The target was an acyl-CoA thioesterase from Roseobacteraceae.

Target sequence: MDDVFQHTIKVLFQHCDPAGIVFYPRYFEMVNQTVEEWHEVGLGHSFAQMHLERGHGVPTVSIGAEFSAPSKMGDVLTWRLHVTKLGRTSAHLHVEAHCAEELRMTATPVLVSVDMSTGRPVPWPDAMRSRITTFLQSKQL

Starting binder sequence: PSFELDFTGKTPEEAEEILLEVTREAPEAWYNGGSKMSIRITSDPKSANLLFEIIDRMILLYEIRFQ

A model of the two together, with the target as the first chain:
Amino acid sequence: MDDVFQHTIKVLFQHCDPAGIVFYPRYFEMVNQTVEEWHEVGLGHSFAQMHLERGHGVPTVSIGAEFSAPSKMGDVLTWRLHVTKLGRTSAHLHVEAHCAEELRMTATPVLVSVDMSTGRPVPWPDAMRSRITTFLQSKQL
Amino acid sequence: PSFELDFTGKTPEEAEEILLEVTREAPEAWYNGGSKMSIRITSDPKSANLLFEIIDRMILLYEIRFQ
Repeated sequence: MDDVFQHTIKVLFQHCDPAGIVFYPRYFEMVNQTVEEWHEVGLGHSFAQMHLERGHGVPTVSIGAEFSAPSKMGDVLTWRLHVTKLGRTSAHLHVEAHCAEELRMTATPVLVSVDMSTGRPVPWPDAMRSRITTFLQSKQL
Repeated sequence: PSFELDFTGKTPEEAEEILLEVTREAPEAWYNGGSKMSIRITSDPKSANLLFEIIDRMILLYEIRFQ
């Protein structure tokens, strides 16, 4: 039982400018991928199941990002995600990317659980909420 | 540099202009060896899909700049 979700993304040609450095908006794509994979692998609920079978969406309504050092083509980024606050209809996340223990990017997304047919916030489904709680770290040091 | 961007109630065109300005300022700082850049983007649930559209547009506009 881990309170941090982790996976890796290799920096590919497609992520980079001509100098081989990651073009910064690509980090937001990697954050989105990390959040989606966290739902599927960490929570057991893929976006396909949520959207297509349940009409349940989790849009990002706020995101802070800090870009600490450049990443280069070929780098393997270790992405770590945990939950910092869990509300009735919202979840605040903390996401970091490291390469060889060097911090490259930090993100603080805020997700809202919504009914896709109405666009309105809804409570997290009980089973999903229980799994989200296993990733909750309220202490920030 | 630090940027705080509020996309609540913005059209896609208005949000794109804001991000183009960030892109113009950020590349020099980024390429000159480690100026940290901080971005905060705020929206609301009704406009949340606009955030993803804007990110996709930034990538597209960057590709056009390469031509």

All structures and binding outcomes described here were predicted from models of the interface, and none was measured.

## Round 1

Changing leucine 19 to isoleucine and isoleucine 41 to valine was predicted to diminish binding. Binder Leu19 had only grazed target Tyr24, whereas strand residue Ile41 had packed against target Ile63 and hydrogen-bonded to its backbone. The variant could not be placed reliably, leaving the cause unclear.

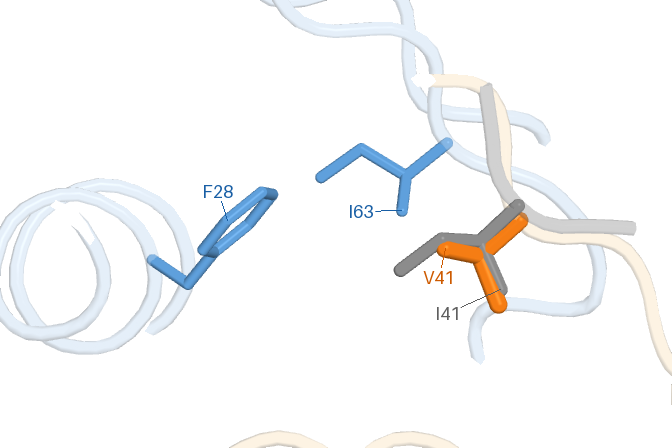
Isoleucine 41 to valine with target Phe28 and Ile63, showing the old side chain in gray, the new in orange and target residues in blue. Dashes in these pictures mark polar contacts in a single prediction; the description keeps to bonds found in a majority of the models.

## Round 2

Serine 38 to tryptophan, isoleucine 39 to lysine and methionine 58 to aspartate were together predicted to diminish binding sharply. No dependable complex emerged. Binder Ile39 had rested on target Tyr24 and Phe67, and binder Met58 on target Tyr24 and Pro25, so charges may have suited these largely nonpolar surfaces poorly.

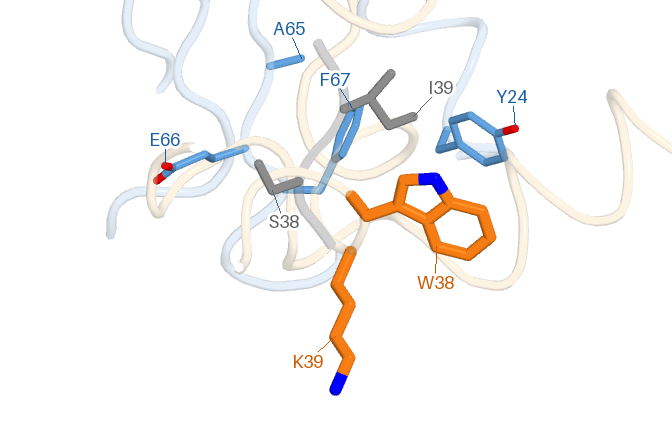
Isoleucine 39 to lysine and serine 38 to tryptophan, overlaid on the earlier pose, with target Tyr24, Ala65, Glu66 and Phe67.

## Round 3

With methionine 37 changed to arginine and isoleucine 39 to valine, the binder was predicted to bind more weakly. Both original strand residues had packed against target Tyr24 and Phe67. Added charge or reduced bulk might have loosened this cluster, although the variant's placement was too uncertain to tell.

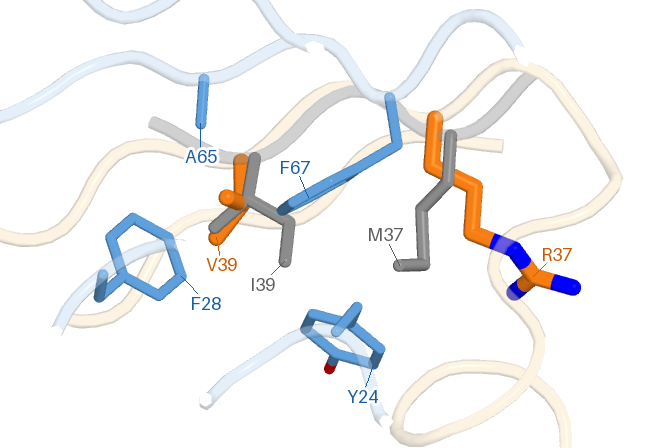
Isoleucine 39 to valine and methionine 37 to arginine with target Tyr24, Phe28, Ala65 and Phe67.

## Round 4

Arginine 40 to lysine, methionine 58 to alanine and tyrosine 62 to proline left predicted binding about the same. Binder Lys40 touched target Ile63 but lacked the arginine's hydrogen bonds to target Ser62 and Thr108. In the binder's second helix, Ala58 lost contact while Pro62 still met target Phe23. The lost interactions appeared dispensable here.

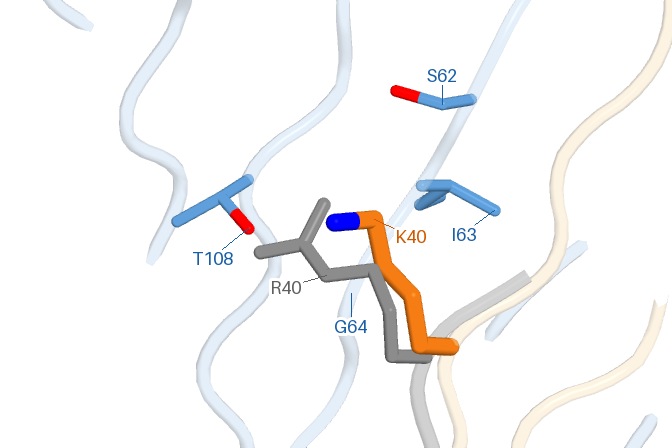
Arginine 40 to lysine with target Ser62, Ile63, Gly64 and Thr108.

## Round 5

Predicted binding was essentially unchanged by methionine 37 to leucine, isoleucine 41 to asparagine and isoleucine 55 to leucine. The binder shifted along the target strand: Leu37 paired with target Ala65 instead of Phe67, and Asn41 with target Val61 instead of Ile63. Binder Leu55 stayed on target Phe28. New backbone bonds from binder Gly34 and Ser35 to target Phe67 may have offset contacts lost by binder Ile39.

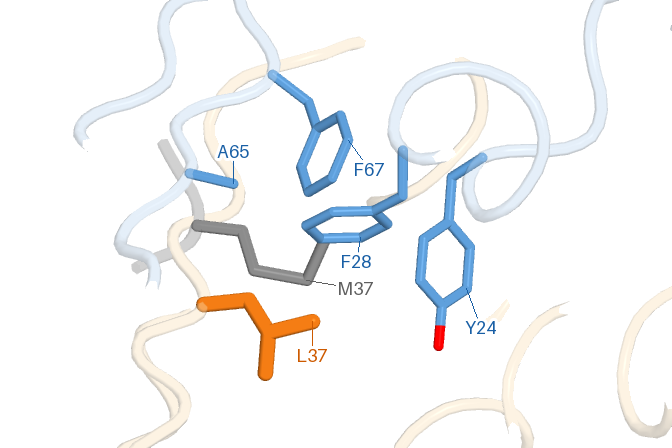
Methionine 37 to leucine, with the old binder overlaid on the new pose, beside target Tyr24, Phe28, Ala65 and Phe67.

## Round 6

A variant combining leucine 19 to lysine with isoleucine 59 to leucine was predicted to bind far more weakly. Binder Ile59 had lain against target Pro25, Arg26 and Glu29, while binder Leu19 was peripheral. Altered helix packing or a disturbed binder fold was possible, but no reliable complex was available to distinguish them.

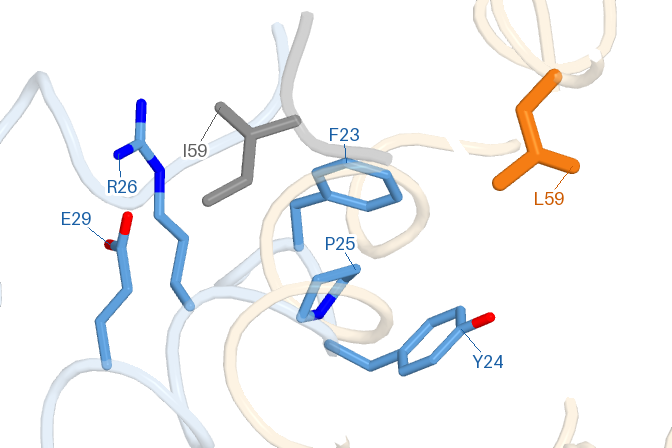
Isoleucine 59 to leucine, overlaid on the earlier pose, with target Phe23, Tyr24, Pro25, Arg26 and Glu29.

## Round 7

Arginine 40 to tyrosine and phenylalanine 66 to tyrosine made little difference to predicted binding. Binder Tyr40 kept the packing on target Gly64 without the arginine's hydrogen bonds, again suggesting that these mattered little. Binder Tyr66 preserved the ring contact with target Pro18.

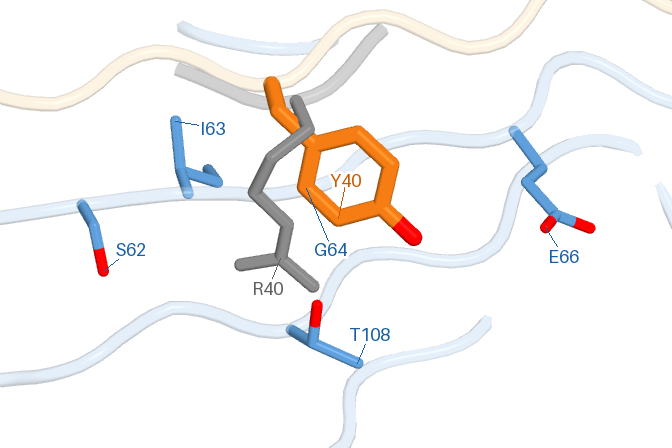
Arginine 40 to tyrosine with target Ser62, Ile63, Gly64, Glu66 and Thr108.

## Round 8

The binder was predicted to bind about as tightly after threonine 23 to isoleucine, methionine 37 to phenylalanine and phenylalanine 52 to valine. Its Phe37 retained the packing on target Tyr24 and Phe67. Binder Ile23 could not hydrogen-bond to target Tyr24, binder Val52 scarcely reached target Asn32, and the salt bridge from binder Glu63 to target Arg26 disappeared, all at little apparent net cost.

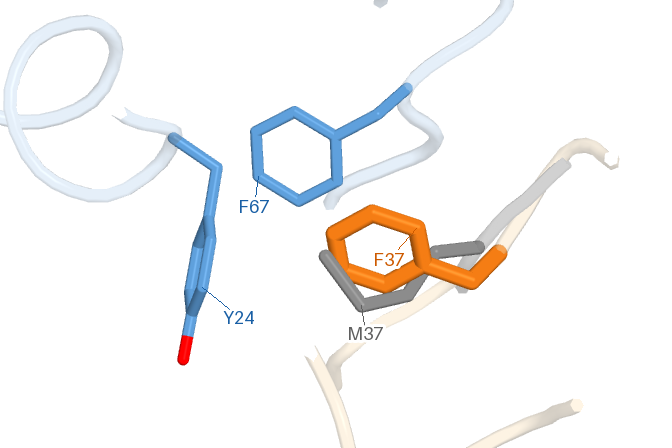
Methionine 37 to phenylalanine with target Tyr24 and Phe67.

## Round 9

Valine 22 to isoleucine, tyrosine 31 to lysine and isoleucine 39 to histidine were predicted to diminish binding greatly. The model found no trustworthy arrangement. Binder Tyr31 had hydrogen-bonded to target Asp17, and polar histidine was plausibly a poor substitute for binder Ile39 against target Tyr24 and Phe67.

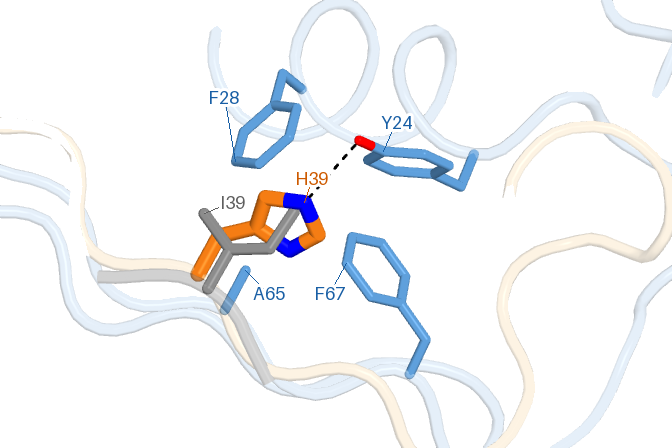
Isoleucine 39 to histidine with target Tyr24, Phe28, Ala65 and Phe67.

## Round 10

Arginine 40 to tyrosine, aspartate 44 to phenylalanine and alanine 48 to phenylalanine had no clear effect on predicted binding. Binder Tyr40 now hydrogen-bonded to target Glu66. Neither new phenylalanine found substantial packing: binder Phe44 skimmed target Thr60 and Val61, and binder Phe48 lost the alanine's contact with target Pro59.

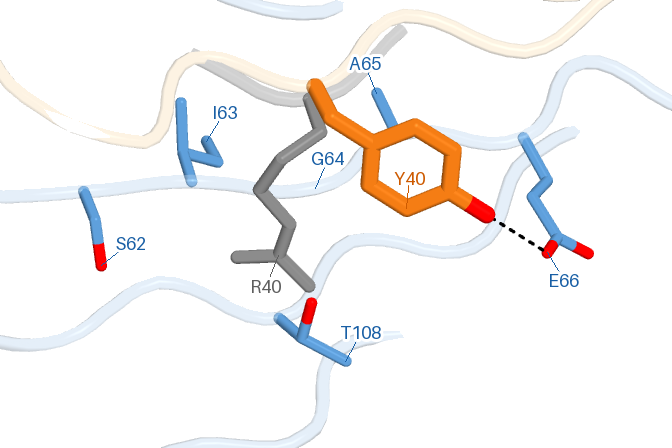
Arginine 40 to tyrosine with the target strand from Ser62 to Glu66, and target Thr108.

## Round 11

Proline 27 to glutamate, arginine 40 to glutamate and methionine 58 to phenylalanine were predicted to boost binding greatly, and the variant replaced the starting design as the running best. All three new side chains touched the target only lightly. Elsewhere, binder Thr23 gained packing on target Tyr24, and binder Phe52 on target Phe28. Removing proline might have steadied the first helix, but the contacts did not explain so large a gain.

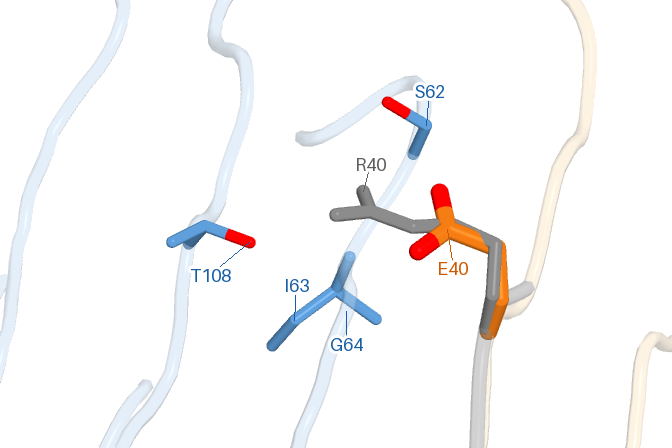
Arginine 40 to glutamate with target Ser62, Ile63, Gly64 and Thr108.

## Round 12

After glycine 34 to aspartate, proline 45 to valine and phenylalanine 66 to asparagine, the binder was predicted to bind more tightly and became the running best. Its Pro45 had merely brushed target Val61, whereas Val45 packed against target Val112. Binder positions 34 and 66 made no lasting contact before or after. The added nonpolar packing may have helped, despite contacts lost by binder Trp30 and Tyr31.

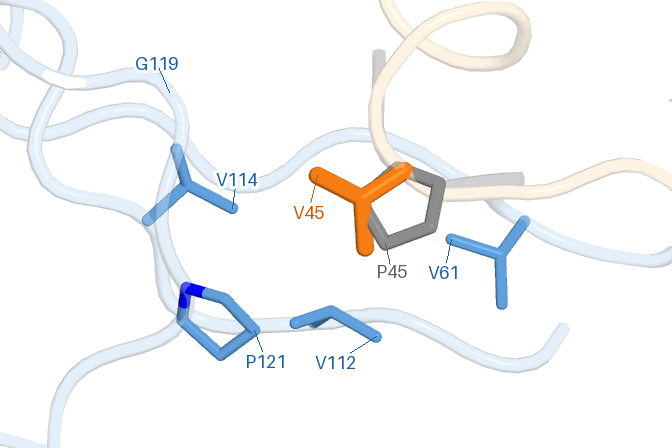
Proline 45 to valine with target Val61, Val112, Val114, Gly119 and Pro121.

## Round 13

Lysine 36 to arginine and leucine 51 to isoleucine were predicted to boost binding further, and both were carried forward. Binder Leu51 had touched target Thr60, whereas Ile51 lay along target Val61, Ser62 and Ile63, and binder Phe52 also reached Ile63. Since binder Arg36 loosened the lysine's contact with target Ser68, better helix packing against the target strand seemed the likelier explanation.

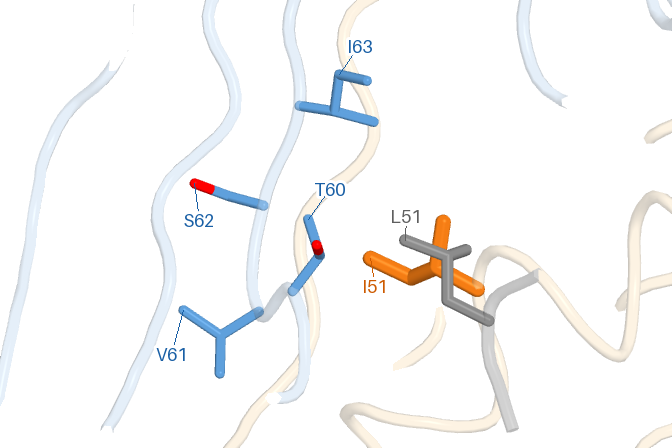
Leucine 51 to isoleucine with target Thr60, Val61, Ser62 and Ile63.

## Round 14

Relative to the new running best, serine 38 to alanine, isoleucine 41 to alanine and alanine 48 to leucine were predicted to diminish binding severely. No credible complex was obtained. Of the original binder residues, only Ile41 had packed firmly, against target Ile63. Truncating it may have left a gap, or the bulkier Leu48 may have caused crowding.

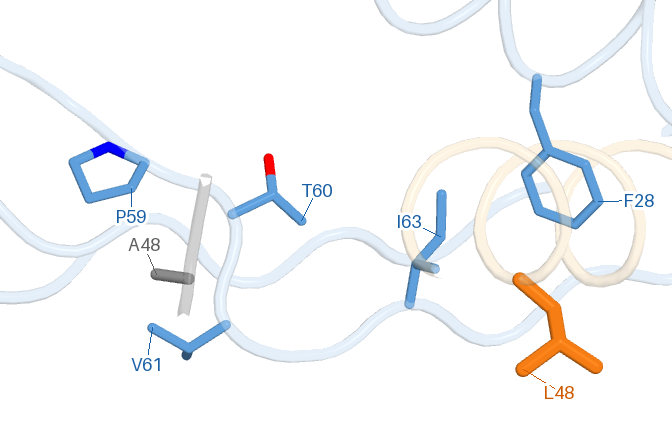
Alanine 48 to leucine, overlaid on the earlier pose, with target Phe28, Pro59, Thr60, Val61 and Ile63.

## Round 15

The variant with isoleucine 39 to leucine, valine 45 to leucine and asparagine 49 to phenylalanine was predicted to bind more weakly. Binder Leu45 added contact with target Val114, and binder Phe49 with target Pro59. However, binder Leu39 met target Phe28 instead of Tyr24 and Phe67, and binder Ile51 lost target Val61, suggesting that side-chain shape mattered beyond hydrophobicity.

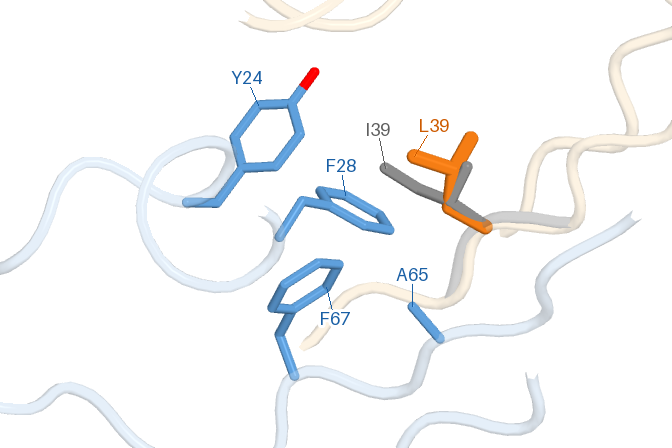
Isoleucine 39 to leucine with target Tyr24, Phe28, Ala65 and Phe67.

## Round 16

Isoleucine 41 to tryptophan, serine 43 to tryptophan and valine 45 to tryptophan were predicted to diminish binding substantially. Each ring touched more target residues, but binder Trp43 lacked the serine's backbone pairing with target Val61. Binder Ile51 and Phe52 lost target Val61 and Ile63, respectively, so the bulk may have displaced better-fitting contacts.

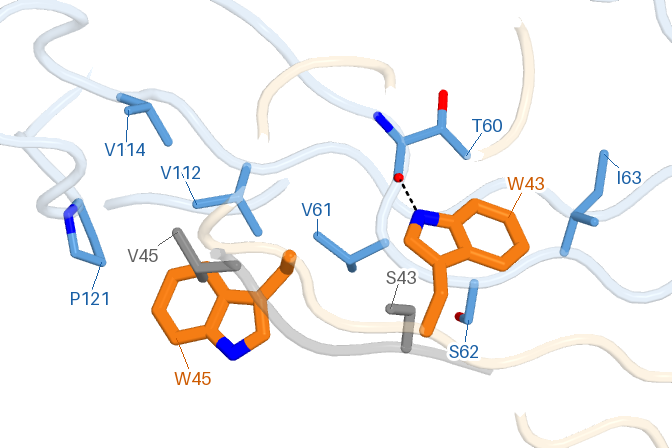
Valine 45 to tryptophan and serine 43 to tryptophan with target Thr60 to Ile63, Val112, Val114 and Pro121.

## Round 17

With arginine 36 to threonine, glutamate 40 to glutamine and aspartate 44 to leucine, the binder was predicted to bind more weakly. Its Thr36 packed on target Ser68 and its Gln40 hydrogen-bonded to the backbone of target Ile63, while its Leu44 lost a faint contact with target Val61. These contacts did not account for the decline.

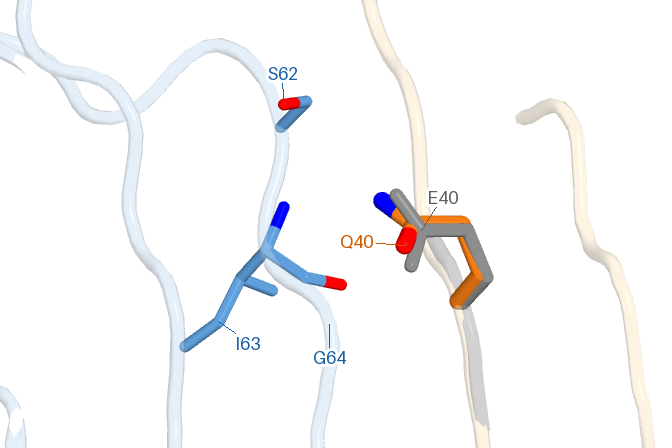
Glutamate 40 to glutamine with target Ser62, Ile63 and Gly64.

## Final design and target preferences

The best design overall came from round 13 and combined the changes of rounds 11, 12 and 13. It was predicted to bind far more tightly than the starting binder, with a confidently modelled interface.

Final binder sequence: PSFELDFTGKTPEEAEEILLEVTREAEEAWYNGDSRMSIEITSDVKSANLIFEIIDRFILLYEIRNQ

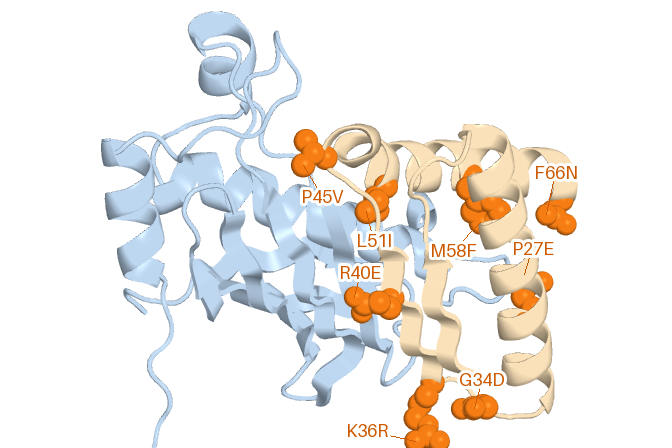
The final complex, with the target in pale blue, the binder in pale orange and side chains differing from the start as orange spheres.

The predictions favored a binder strand paired with the target's, with binder Met37, Ile39, Ile41 and Ser43 bonded to the backbone of target Phe67, Ala65, Ile63 and Val61, respectively. Against target Tyr24 and Phe67, they favored isoleucine at binder position 39 and a nonpolar residue at 37. Isoleucine suited position 41, although asparagine was tolerated in a shifted pose.

On the binder's second helix, the favored side chains were mainly hydrophobic: Val45 against target Val112 and Pro121, Ile51 along the target strand, and Phe52, Ile55, Phe58 and Ile59 over the target helix bearing Pro25 and Phe28. Glutamate was favored at binder position 40 despite little contact.

The predictions disfavored variants with charge at binder positions 37, 39 or 58, any tested replacement of Ile39, or extra bulk at 41, 43 and 45. Because changes were always made in groups, these preferences for individual positions remained inferences.